The surface this nanobody covers is a patchwork of loops, strands and one helix on a DUF4920 domain-containing protein from Ahniella. Every structure and binding effect described here comes from prediction, and none has been measured.

Target: MKLLGMLAVLVLSTAGANHFGTEDPANLEAKSLASAVSSFKADDQDVQAYSGRVGKVCQAKGCWMQLIDGDVMARVKTGHKFFLPKDLTGNAVVYGKLVKIELSAEQAEHFAKESNDGAVAGAEYQILAQSVTMQ

Starting nanobody: QVQLVESGGGLVQAGGSLRLSCAASGFTSGIWYMAWYRQAPGKEREWVAAISVKDGSTKYADSVKGRFTISRDNAKNTVYLQMNSLKPEDTAVYYCYVEGPLDYWGQGTQVTVSA

Residues are numbered sequentially along each chain, with no antibody numbering scheme.

The first design combines p.Asp103Phe and p.Tyr104His in CDR3, and its predicted binding trails that of the starting nanobody, our initial working design. The binder's Asp103 forms a salt bridge with target Lys77, while Tyr104 rests against target His110. Phenylalanine cannot keep that charge pair, but the variant has no reliable pose, and either mutation could be responsible.

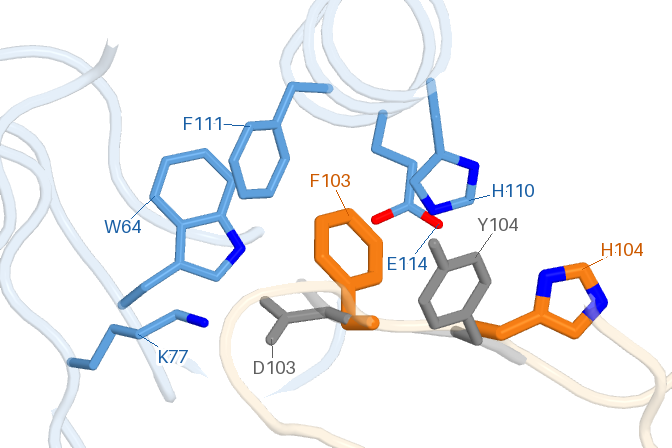
Here p.Asp103Phe and p.Tyr104His are overlaid on the earlier pose near target Lys77 and His110, with old side chains gray, new ones orange and target residues blue. These views use one predicted model apiece and draw its polar contacts as dashes; the text goes by what most predictions agree on, which may be fewer bonds.

Here is the call for p.Asp103Gln alone: predicted binding is down. No dependable pose emerges. Going neutral should ease repulsion from nearby target Glu114, so the result suggests that pairing with Lys77 matters more.

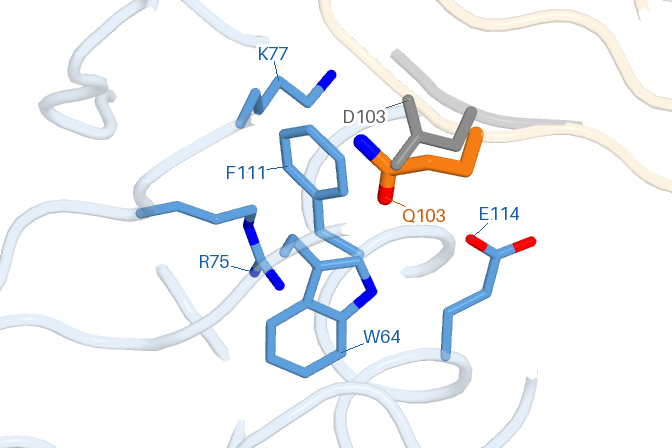
The p.Asp103Gln variant is overlaid on the earlier pose beside target Lys77 and Glu114.

The p.Thr28Ile and p.Gly100Ser variant is predicted to bind less tightly than the working design. In CDR1, Thr28 only grazes target Gln107, whereas Gly100 in CDR3 hydrogen-bonds through its backbone to target Lys77. A side chain at 100 might distort the loop, though the pair's placement is too uncertain to tell.

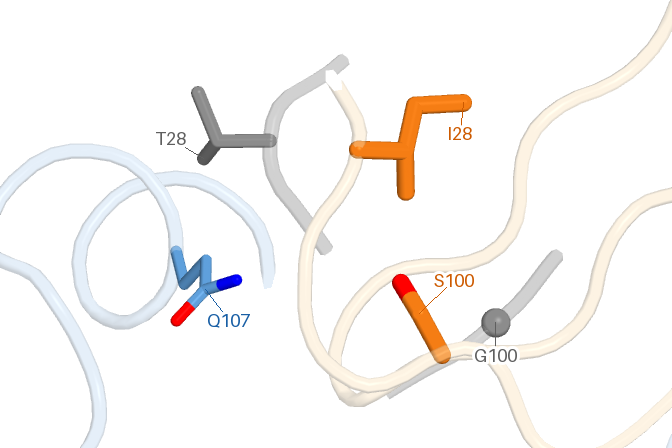
The p.Thr28Ile and p.Gly100Ser design is shown with target Gln107.

Modelled binding with p.Pro101Thr falls short of the working design's. The binder's Pro101 sits against target Ile101, and its backbone hydrogen-bonds to Lys77 and Gln126. Threonine gives no trustworthy pose, perhaps because proline's ring holds CDR3 in shape for those bonds.

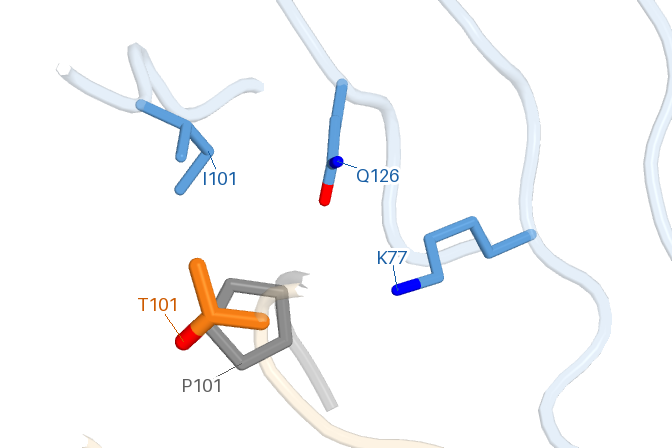
The p.Pro101Thr mutation is shown with target Lys77, Ile101 and Gln126.

For p.Glu99Asp, the prediction is that binding goes down. Glu99 in CDR3 hydrogen-bonds to target His80. Aspartate keeps the charge but is one carbon shorter, so reach may be the problem, although the variant cannot be placed with confidence.

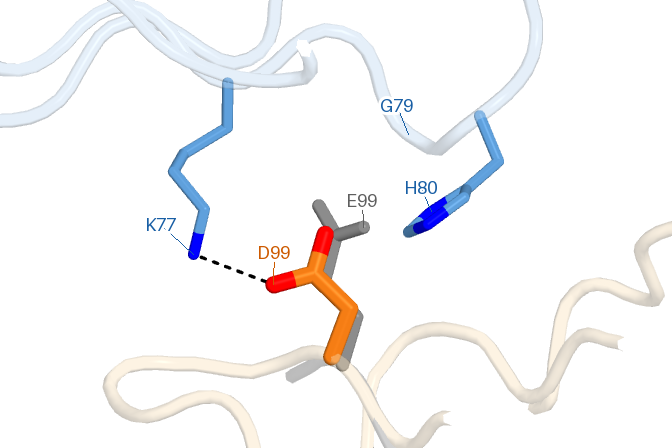
The p.Glu99Asp mutation is shown with target Lys77, Gly79 and His80.

With p.Ser29Gln and p.Tyr33Ser, both in CDR1, the nanobody is expected to bind far more tightly. Ser29 has no lasting contact, but the longer glutamine hydrogen-bonds to target Gln107 and the backbone of Glu102. At 33, a ring lying on target Gly79 gives way to a small side chain that hydrogen-bonds to His80.

Elsewhere, the binder's Asp55 gains a salt bridge to target Lys81, Trp32 settles against Lys77 and Tyr97 against Cys63. Some contacts go, including the bond from Pro101 to Lys77. This comparison cannot divide the credit between the mutations, and both enter the working design.

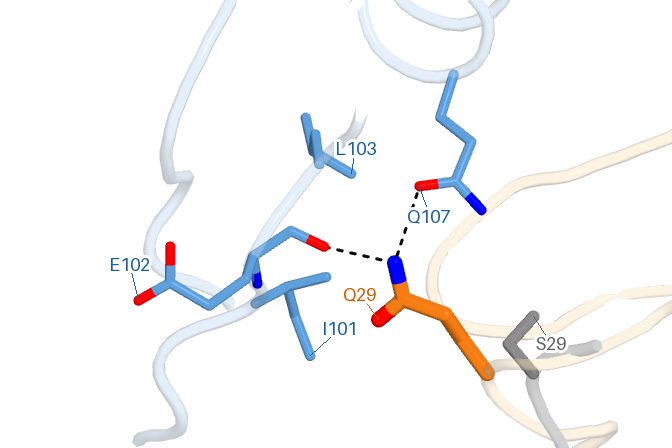
The p.Ser29Gln mutation is shown with target Glu102 and Gln107.

Predicted binding with p.Ser52Ile resembles that of the working design. This CDR2 serine just brushes target Lys81. Isoleucine leans on His80, but Asp55 loses its salt bridge to Lys81, and the effects may cancel. Serine stays.

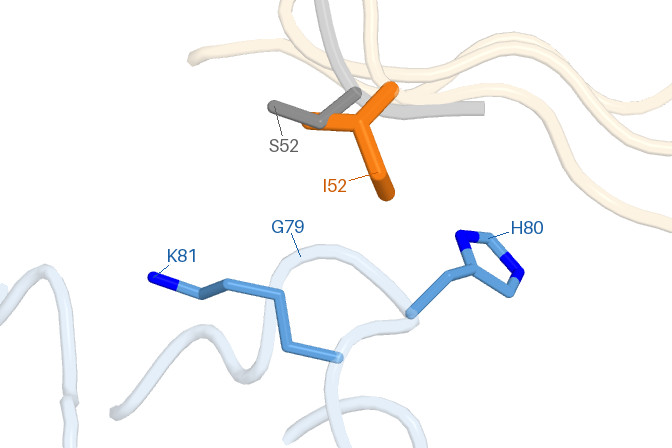
The p.Ser52Ile mutation is shown with target His80 and Lys81.

The call for p.Leu102Arg with p.Asp103Asn is that computed binding drops sharply. Leu102 in CDR3 nestles against Gln107, His110 and Phe111 on the target helix. The pair puts a charge on that partly hydrophobic patch and removes the acid facing Lys77. Either could hurt, and no convincing pose remains.

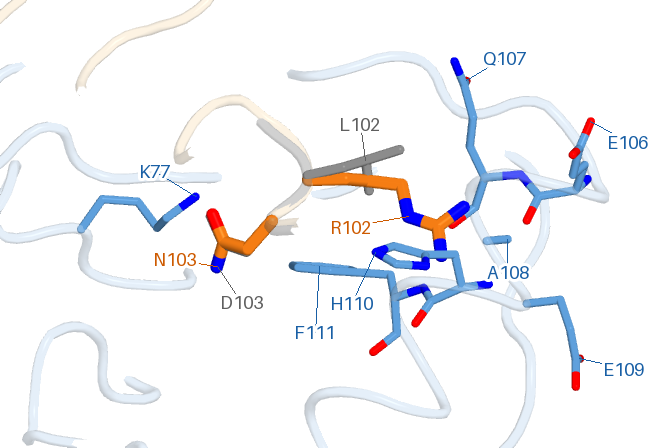
The p.Leu102Arg and p.Asp103Asn variant is overlaid on the earlier pose near target Lys77, Gln107, His110 and Phe111.

The p.Glu99Gln variant is predicted to bind more tightly than the working design. At this point Glu99 lies against target Lys77 and Gly79, hydrogen-bonding to the Gly79 backbone. Glutamine keeps that bond and adds one to the backbone of Cys63. It has glutamate's reach, which aspartate lacks, and its amide can donate hydrogen bonds, which probably suits this site.

The binder's Pro101 also regains its bond to Lys77, while Gln29 loses Gln107, Asp103 loses its bond to His110, and the salt bridge from framework Glu44 to target Lys86 disappears. Gln99 is carried forward.

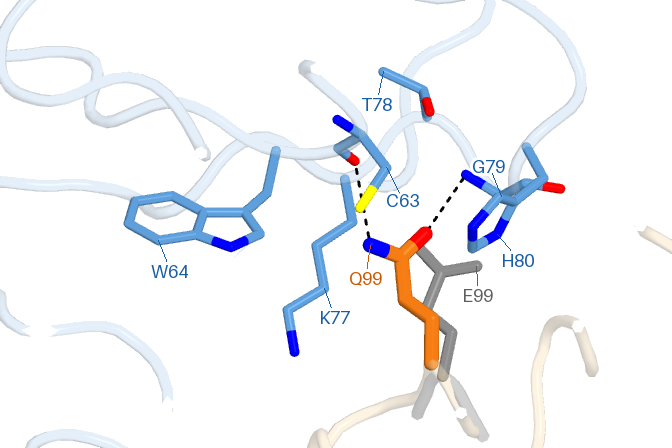
The p.Glu99Gln mutation is shown with target Cys63, Lys77 and Gly79.

Modelled binding with the reversion p.Ser33Tyr lags far behind the working design's. Tyrosine touches target Gly79 and His80 and hydrogen-bonds to His80, just as serine does, so those contacts don't explain the drop. However, the binder's Gln99 loses its bond to Cys63, Ala35 leaves His80 and Tyr37 leaves Ala60, though other contacts return. The ring's bulk may keep its neighbors from seating well. This isolates the value of Ser33, at least alongside Gln99.

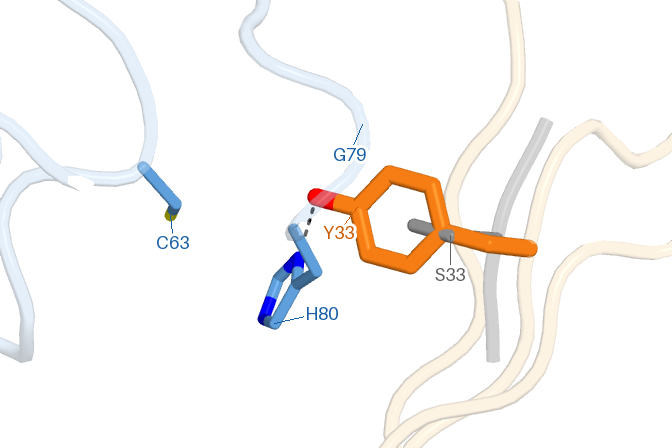
The p.Ser33Tyr mutation is shown with target Cys63, Gly79 and His80.

For p.Trp32Tyr with p.Ser52Ala, predicted binding is up. Tyrosine preserves tryptophan's packing against target Lys77 and Leu128 and adds a hydrogen bond to Gln126. Alanine turns a glancing contact with Lys81 into real packing. The bonds from Gln29 to target Gln107 and from Asp103 to His110 also return. Both mutations join the working design, with their separate contributions unknown.

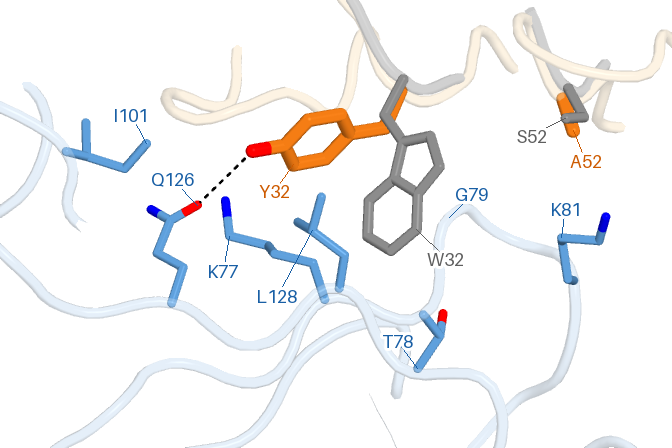
The p.Trp32Tyr and p.Ser52Ala mutations are shown with target Lys77, Lys81, Gln126 and Leu128.

The p.Gly100Asn and p.Leu102Tyr variant is expected to bind much more weakly. Both mutations add bulk to CDR3, where Gly100 bonds to target Lys77 and Leu102 meets Gln107 and Phe111. Crowding is plausible, but there is no reliable pose to check.

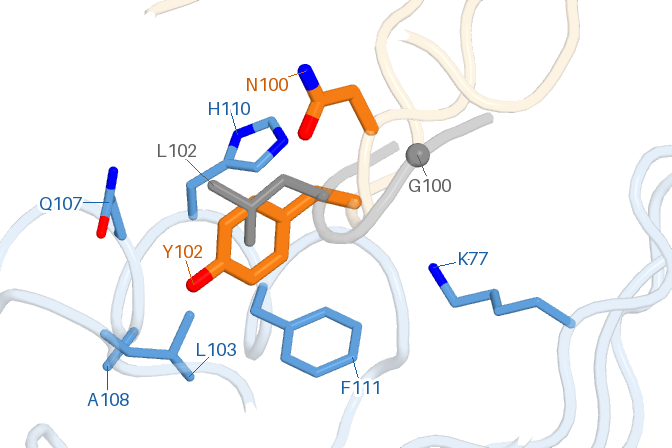
The p.Gly100Asn and p.Leu102Tyr variant is overlaid on the earlier pose near target Lys77, Gln107 and Phe111.

Computed binding with p.Leu102Ile roughly matches the working design's. Isoleucine keeps target Gln107 and trades Phe111 for Leu103, while the binder's Ser57 gains a hydrogen bond to Lys81. The site seems to accept either aliphatic shape, and leucine stays.

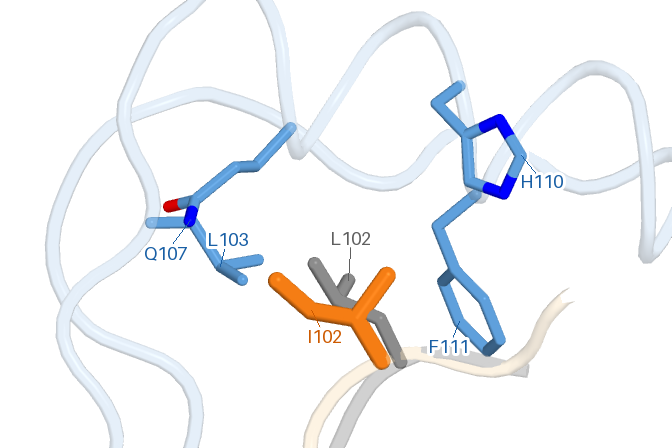
The p.Leu102Ile mutation is shown with target Leu103, Gln107 and Phe111.

The prediction for p.Ala52Val with p.Tyr104Arg is that binding stays flat. Valine sits against target Lys81 as alanine does, and arginine keeps the packing on His110 while adding a hydrogen bond. Possibly offsetting that, the binder's Gln29, Tyr32 and Asp55 lose their polar links to Gln107, Gln126 and Lys81, respectively. Neither mutation is kept.

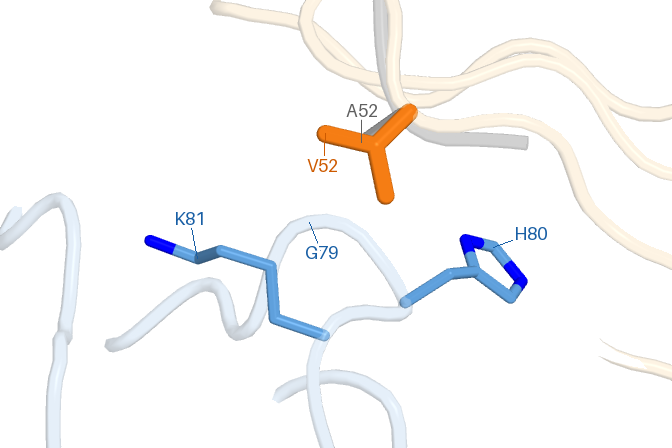
The p.Ala52Val mutation is shown with target Gly79, His80 and Lys81.

The p.Gly100Leu and p.Leu102Tyr variant is expected to bind far less tightly than the working design. It alters the residues facing target Lys77 and the helix, and its placement is uncertain. Pairing Tyr102 with either a polar or a hydrophobic residue at 100 fares badly, so the cause could be the tyrosine, the loss of glycine, or both.

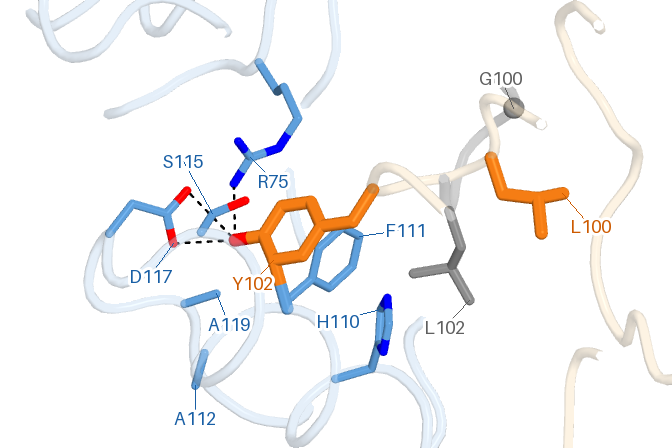
The p.Gly100Leu and p.Leu102Tyr design is shown with target His110 and Phe111.

The best design overall carries p.Ser29Gln, p.Trp32Tyr, p.Tyr33Ser, p.Ser52Ala and p.Glu99Gln. It has a confidently modelled interface and is predicted to bind far better than the start.

Final nanobody: QVQLVESGGGLVQAGGSLRLSCAASGFTQGIYSMAWYRQAPGKEREWVAAIAVKDGSTKYADSVKGRFTISRDNAKNTVYLQMNSLKPEDTAVYYCYVQGPLDYWGQGTQVTVSA

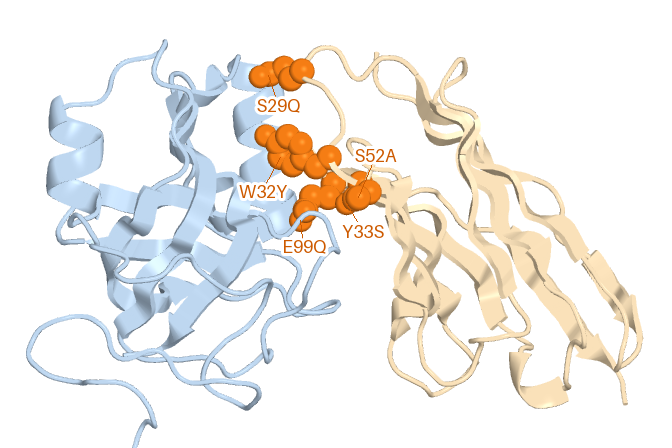
The final complex shows the target in pale blue, the binder in pale orange and the side chains that differ from the start as orange spheres.

So what does this target want? The predictions favor a binder that surrounds target His80 and engages Lys77. Near His80, that means a small serine at binder position 33 and a long, neutral amide at 99, supported by Ala35, Tyr37, Ala50 and Tyr97. For Lys77, they favor keeping the backbone bonds of Gly100 and Pro101 and the negative charge of Asp103, with leucine or isoleucine at 102 against the helix. Gln29 and Tyr32 add hydrogen bonds in the best model, though neither is tested alone, and positions 52 and 104 look more forgiving.

The predictions argue against tyrosine at 33, shortening 99, swapping Pro101 for threonine and neutralizing 103. Replacing Gly100 or putting arginine or tyrosine at 102 also looks risky, although that evidence comes only from paired mutations.